Substitutions in a nanobody against RaiA

Target, ribosome-associated translation inhibitor RaiA from the Parcubacteria group: MRTSIKTTRLILTSAISDYIDKKITDIEKFVDKEDQSAAVHVEIEKTTAHHHAGDIFRAEINLHIAGKDFRAEATKEDLYAALDEIKDEIIRELSSHKTKKQTLIKKGGRLIKSRLRGLSQE

Starting nanobody, numbered sequentially along the chain: QVQLQESGGGLVQAGDSLRLSCTTSGSISRIRETGWFRQAPGEEREFGASITSDGSTNYADSVKGRFTISRDNAKNTVYLQMNSLKAEDTAVYYCAAAKFLSGSNPDQFHYWGQGTQVTVSS

Backbone model:
Amino acid sequence: MRTSIKTTRLILTSAISDYIDKKITDIEKFVDKEDQSAAVHVEIEKTTAHHHAGDIFRAEINLHIAGKDFRAEATKEDLYAALDEIKDEIIRELSSHKTKKQTLIKKGGRLIKSRLRGLSQE
Amino acid sequence: QVQLQESGGGLVQAGDSLRLSCTTSGSISRIRETGWFRQAPGEEREFGASITSDGSTNYADSVKGRFTISRDNAKNTVYLQMNSLKAEDTAVYYCAAAKFLSGSNPDQFHYWGQGTQVTVSS
Repeated sequence: MRTSIKTTRLILTSAISDYIDKKITDIEKFVDKEDQSAAVHVEIEKTTAHHHAGDIFRAEINLHIAGKDFRAEATKEDLYAALDEIKDEIIRELSSHKTKKQTLIKKGGRLIKSRLRGLSQE
Repeated sequence: QVQLQESGGGLVQAGDSLRLSCTTSGSISRIRETGWFRQAPGEEREFGASITSDGSTNYADSVKGRFTISRDNAKNTVYLQMNSLKAEDTAVYYCAAAKFLSGSNPDQFHYWGQGTQVTVSS
């Protein structure tokens, strides 16, 4: 899956890069391997807003799969916590979307099972 | 860790062709872009060409039409075919790899080879 990262006021270290890639691996379980348009863009930022002497980090993810767009954002005092949150929210959105599409197929065609779940159970 | 090893450098005459190879090893399954940068003495490191894991290529204007980047996934090797070489192509050529789509930005390439010398004489 095409994956890009933008950083603002922080350096993309190899440690941060590896952590983001682990979160992307979890998201890729929901992506059809044949979807050539699938893309994800991650933004991470150290904000300039004053807080009680601590840094505030923002993470954002934009995911394009199967012609649909999904987005999550989190702001935390810990960059890794913000990354965890956006991954969890994106997976919740993907799971909810899959459920809605599965229900629609069942209502529209009683005998037709669509494995819309390219997210097959392995 | 990811290791990169360049080969194929040498001394050639202007107008000649040369093919560089970059073999990757280690934890390479998450590498999304591999590219070539070059550095002449006293100059900053300059982008040459890159290839993404899905096969998209990118070239600096100075090498378009003369250089071709390609990949052999079975050998974990990226090639730089350099045709119509000029004296100004003389440099140390570095292979670099990234976990995320980096384009021409060297700061997002976290894995680097040791370099191979290419010298073009007239």

All structures and binding outcomes here are computer predictions, not measurements.

1. How does R32K+H110L, in CDR1 and CDR3, compare with the starting nanobody? Prediction: Predicted binding is essentially unchanged. The binder's R32 forms salt bridges with target D21 and E28 and hydrogen bonds with M1 and T3, whereas lysine only grazes the target. Leucine at 110 still meets target L12, but loses histidine's backbone hydrogen bond there and its contact with T13 and S14. Binder F100 and Y111 gain contacts that may compensate. The start remains the parent sequence.

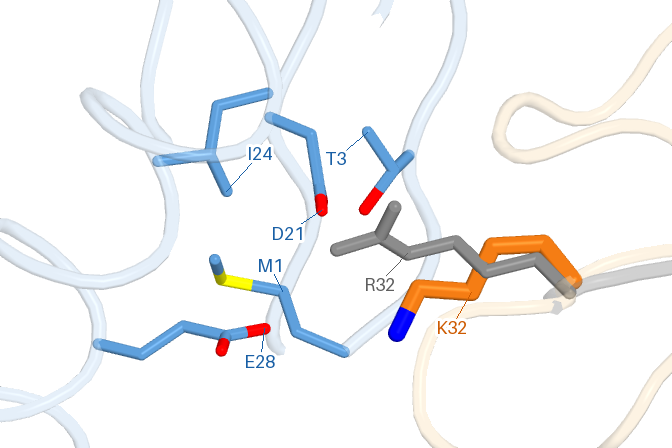
R32K beside target M1, T3, D21, I24 and E28, with the old side chain gray, the new one orange and target residues blue. The close-ups each come from a single predicted structure, whose polar contacts are dashed; the description keeps to bonds found in a majority of the models.

2. What does D54E+S56E do in CDR2? Prediction: The pair is predicted to be neutral. The salt bridge to target R2 passes from binder D54 to the new E56, while E54 lies against R2 and hydrogen bonds to its backbone. One acidic partner seems simply to stand in for another, and the parent sequence stays.

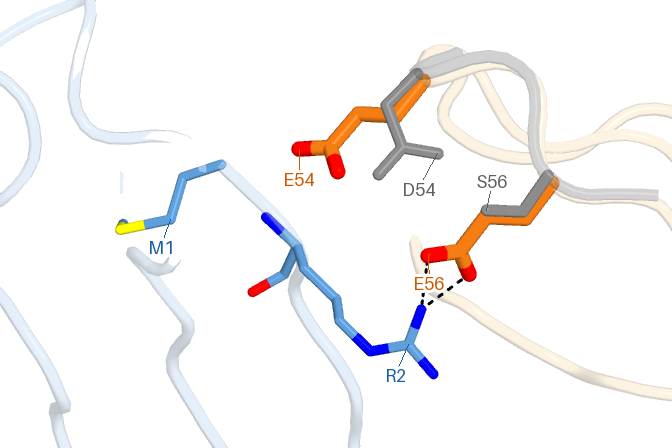
D54E+S56E with target M1 and R2.

3. What follows from R30K in CDR1? Prediction: Predicted binding is greatly reduced. The binder's R30 pairs with D21 and E28 on the target helix and hydrogen bonds to T25. With lysine, no reliable binding arrangement emerges. Positive charge alone appears insufficient, perhaps because arginine's broad guanidinium group is better at spanning two carboxylates. R30 is kept.

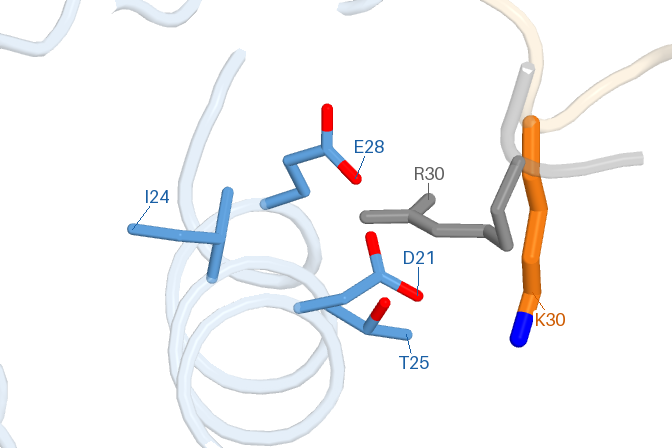
R30K with target D21, I24, T25 and E28.

4. How does R32S fare in CDR1? Prediction: Predicted affinity increases. Serine gives up arginine's salt bridges to target D21 and E28 and its bond to M1, but still hydrogen bonds to T3. Binder R30 and F100 now reach target I24, and F100 also meets S4. The smaller side chain may let these neighbors settle closer while R30 serves the acidic patch. This variant becomes the parent sequence.

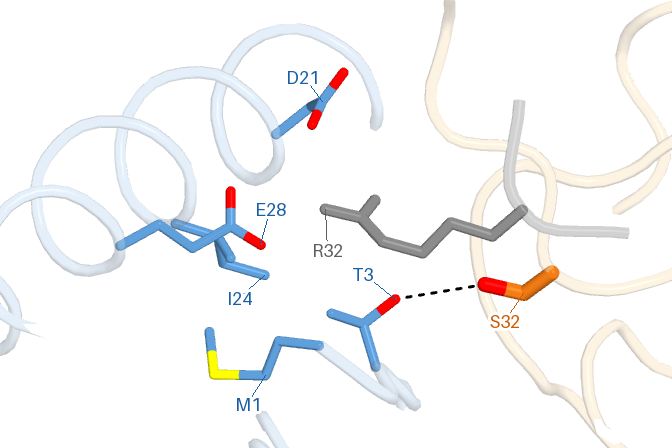
R32S with target M1, T3, D21, I24 and E28.

5. What is the effect of D107N in CDR3? Prediction: It is predicted to be strongly deleterious, and the complex can no longer be modelled with confidence. The binder's D107 only brushes target L12, so its contacts do not explain the result. The carboxylate might help shape CDR3 itself. The parent sequence keeps D107.

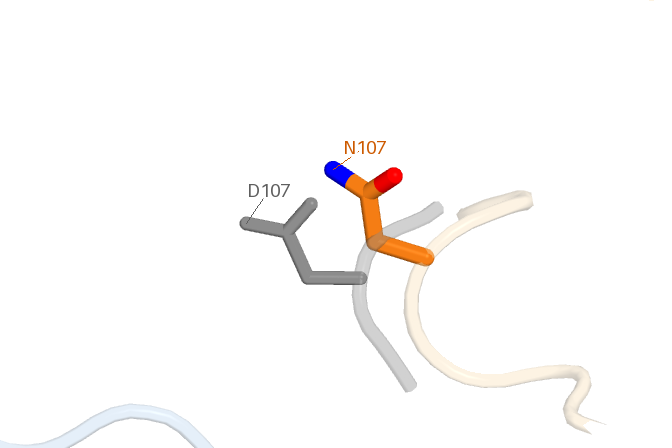
D107N, with no target residue near enough to be drawn.

6. How does the design respond to F100R in CDR3? Prediction: It ranks far worse. The binder's F100 sits between the target's strand (T3, S4, I5) and helix (S17, I20, D21, I24). The arginine variant finds no dependable placement, plausibly because this isoleucine-lined groove suits a nonpolar ring better than a buried charge. F100 stays.

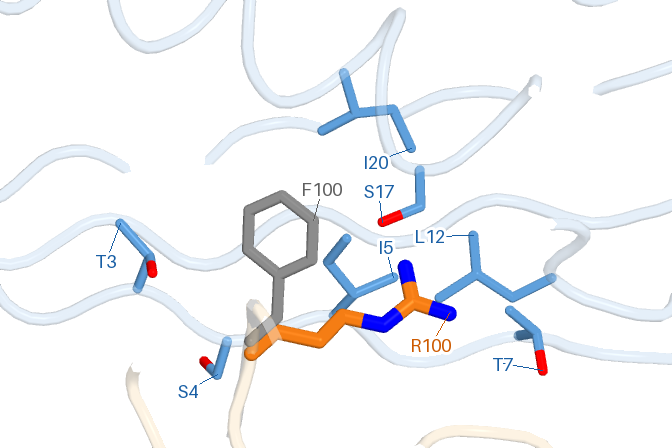
F100R, laid onto the earlier design's pose, with target T3, S4, I5, T7, L12, S17 and I20.

7. What happens with H110A in CDR3? Prediction: Predicted binding is improved. Alanine still touches target L12, though histidine's hydrogen bond to that backbone and its contact with T13 and S14 disappear. Binder D107 now rests against target I11 and bonds backbone to backbone with L12, while binder Q108 trades L12 for K6. Less bulk probably lets CDR3 lie closer to this target loop. The parent sequence now carries R32S+H110A.

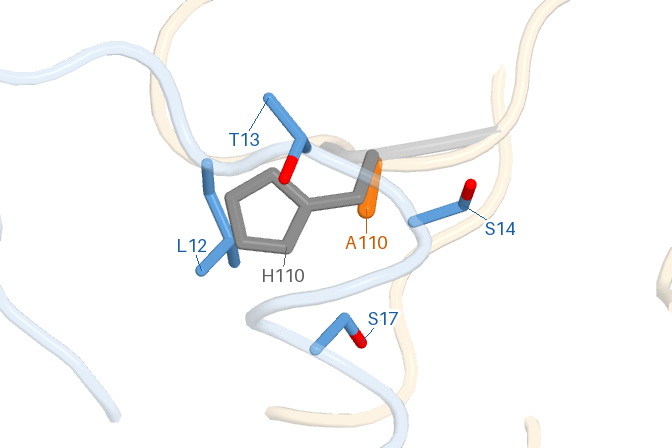
H110A, with the old binder laid onto the new pose, beside target L12, T13, S14 and S17.

8. Where does D107Q leave the design? Prediction: Predicted affinity decreases. Glutamine preserves the backbone hydrogen bond to target L12 but loses aspartate's contact with I11. Binder L101 also loses target S4 and its backbone bond to I5, and F100 loses D21, although Y111 gains contact with D18. Both amides tried at 107 remove a negative charge, which may be what steadies the loop. D107 is retained.

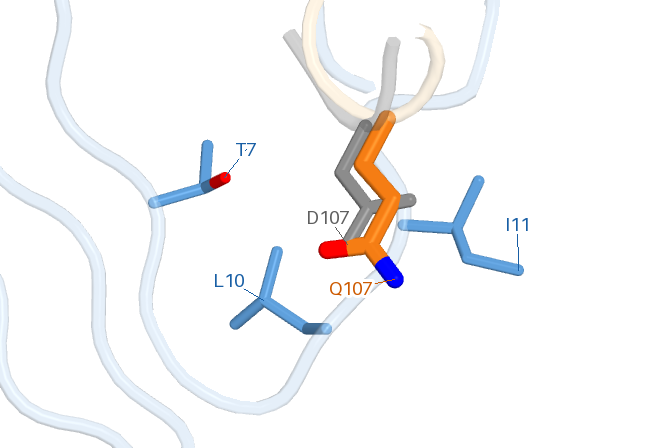
D107Q with target T7, L10 and I11.

9. How does A110L compare with the parent sequence? Prediction: It is predicted to destabilize the complex severely. Leucine touches target L12 as alanine does, but binder D107 loses its hold on I11 and L12, and Q108 loses its bond to the I5 backbone, despite some new CDR1 contacts. Bulk seems to undo the close fit that alanine allows. In round 1, leucine replaces an already bulky histidine, so there may be less to lose. Alanine stays.

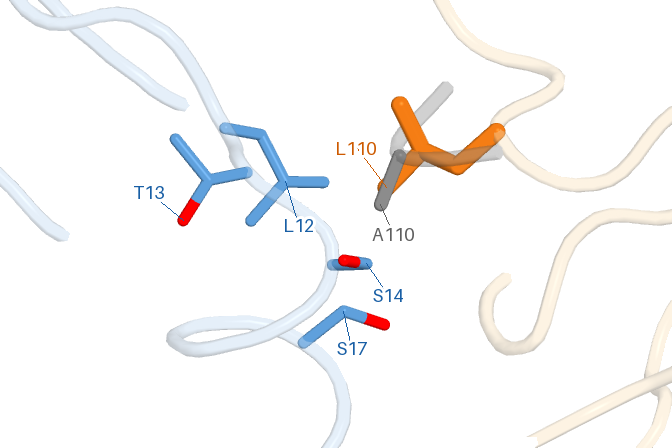
A110L with target L12, T13, S14 and S17.

10. What does A110N bring? Prediction: Predicted binding is sharply reduced. Alanine's methyl group nestles against target L12, whereas the asparagine variant yields no trustworthy complex. Polar histidine, nonpolar leucine and polar asparagine all fare worse than alanine, which points to size as the likely constraint. The parent sequence is unaltered.

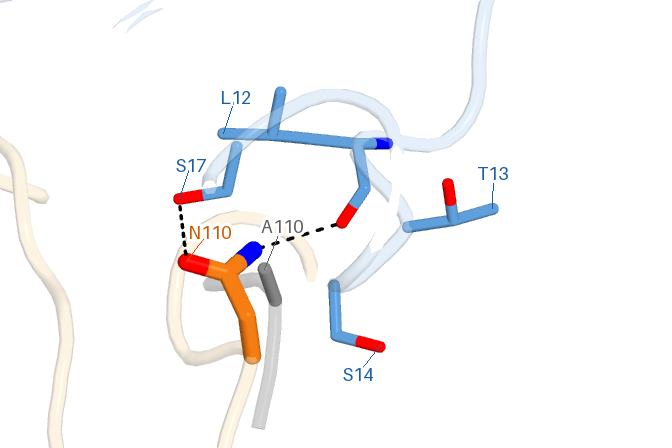
A110N with target L12, T13, S14 and S17.

11. What comes of S32R+Q108E, in CDR1 and CDR3? Prediction: The variant ranks better. Binder S32 has no persistent target contact by now, and arginine restores the salt bridges to D21 and E28 and lies against T3. Glutamate at 108 keeps glutamine's contact with target K6 and T7 and the bond to the T7 backbone, but lets go of I5. Its charge may complement K6, though no salt bridge is seen. Neither substitution can be credited alone, and round 4 suggests that arginine's value at 32 depends on its surroundings. Both enter the parent sequence.

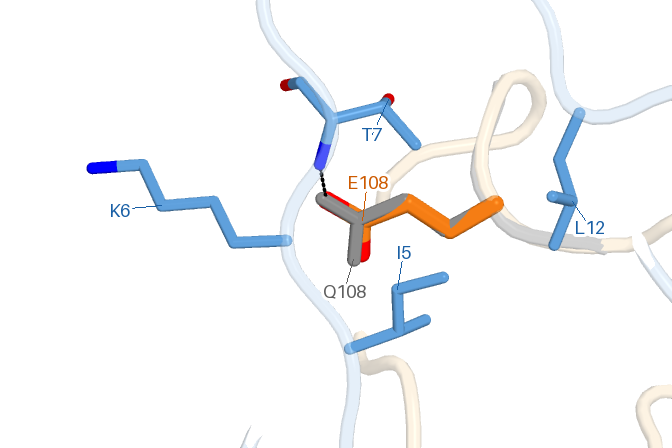
Q108E with target I5, K6, T7 and L12.

12. What is the outcome of S102R in CDR3? Prediction: Predicted affinity decreases steeply. Serine and arginine alike only skim target I5. Neighboring binder L101 loses its side-on contact with target T3, while F100 regains I24. These small shifts hardly explain so large a drop, though a long, charged side chain might disturb the loop. S102 is kept.

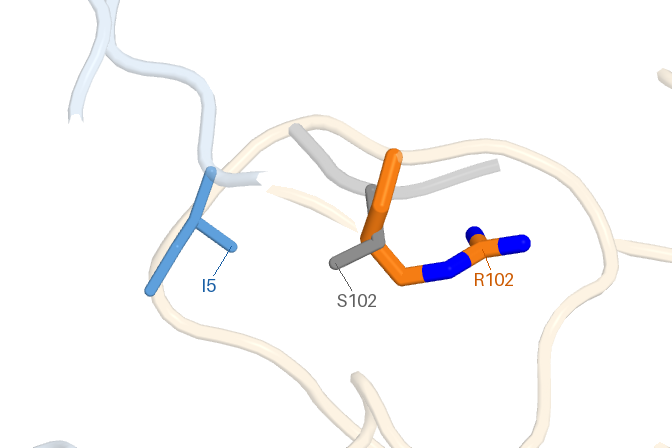
S102R with target I5.

13. How does E108G+A110L perform in CDR3? Prediction: The combination is predicted to be highly deleterious. Glycine forfeits glutamate's contacts with target K6 and T7, and leucine meets S14 instead of L12. Binder K99, F100 and L101 also lose contacts, including L101's backbone bond to target I5, although binder D54 gains a salt bridge to R2. A110L is harmful alone in round 9, so glycine's share is unknown. Neither is carried forward.

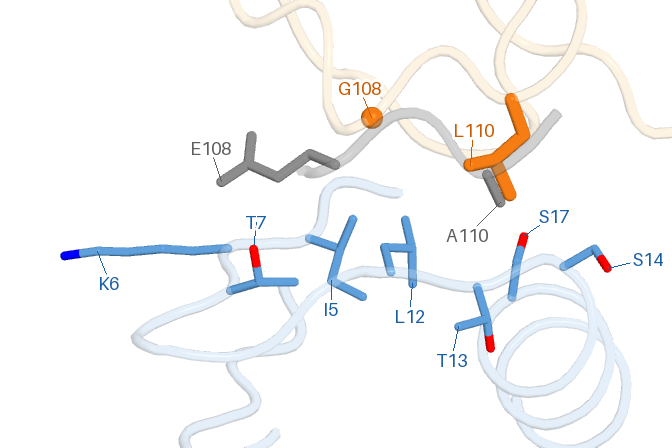
E108G+A110L with target I5, K6, T7, L12, T13, S14 and S17.

14. What does R30H do in CDR1? Prediction: The design ranks much worse, with no credible binding geometry. Histidine is shorter than arginine and mostly uncharged at neutral pH, so it probably cannot reproduce the salt bridges to target D21 and E28. Together with round 3, this suggests a need for both arginine's charge and its shape. R30 remains.

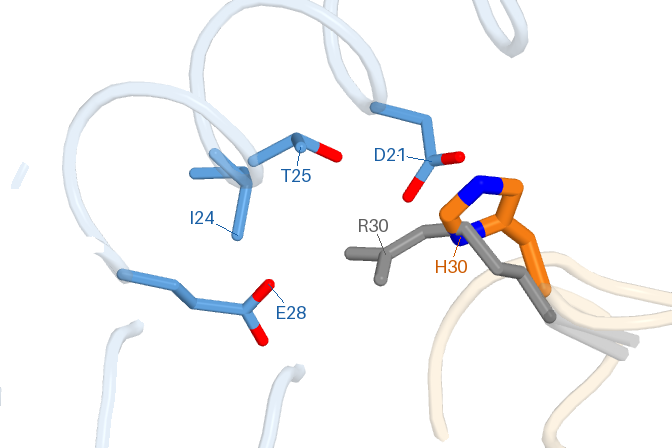
R30H, laid onto the earlier design's pose, with target D21, I24, T25 and E28.

15. What results from F100I in CDR3? Prediction: Predicted binding is greatly reduced. Isoleucine keeps target T3, S4, I5 and I20 and adds I24, but misses L12, S17 and D21, which phenylalanine reaches. Binder Y111 also loses target S17, and L101 loses R2. Being nonpolar is apparently not enough, and the groove seems to need the ring's breadth. The parent sequence keeps F100.

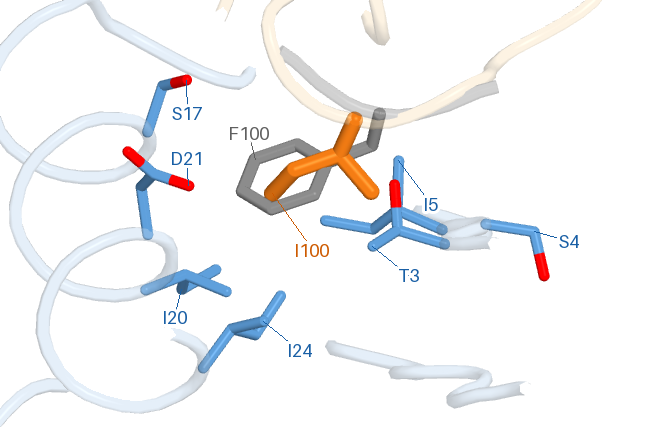
F100I with target T3, S4, I5, S17, I20, D21 and I24.

The best design is that of round 11. With position 32 back to arginine, it differs from the start only by Q108E+H110A, and it ranks far better, with a confidently predicted interface.

Final sequence: QVQLQESGGGLVQAGDSLRLSCTTSGSISRIRETGWFRQAPGEEREFGASITSDGSTNYADSVKGRFTISRDNAKNTVYLQMNSLKAEDTAVYYCAAAKFLSGSNPDEFAYWGQGTQVTVSS

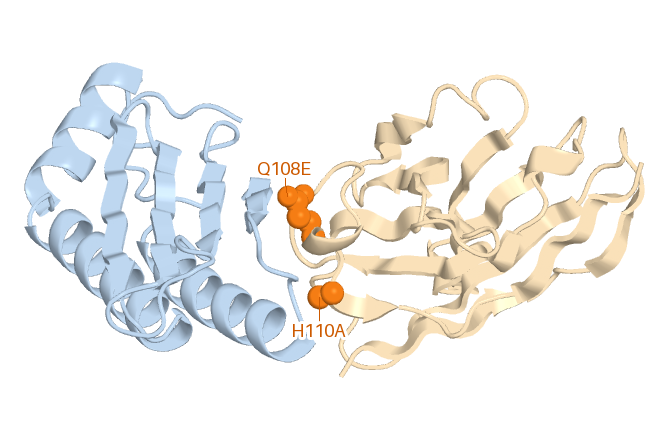
The final complex, with the target pale blue, the binder pale orange and the side chains that differ from the start as orange spheres.

The predictions favor a binder that fills the groove between RaiA's strand and helix with phenylalanine at 100 and meets the acidic D21 and E28 with arginine at 30. Arginine at 32 joins that pairing in the best design, but is more negotiable. Binder K99 and Y111 engage target D18, and L101 pairs its backbone with the strand at T3 and I5, though none of these three is varied. Near the target loop around I11 and L12, the predictions favor aspartate at 107 and a small alanine at 110. Glutamate at 108 lies by target K6 and T7, with its separate contribution untested.

The changes to avoid, by these predictions, are lysine or histidine at 30, arginine or isoleucine at 100, arginine at 102, an amide at 107 and a bulkier side chain at 110. Extra acidic character in CDR2 brings no predicted gain.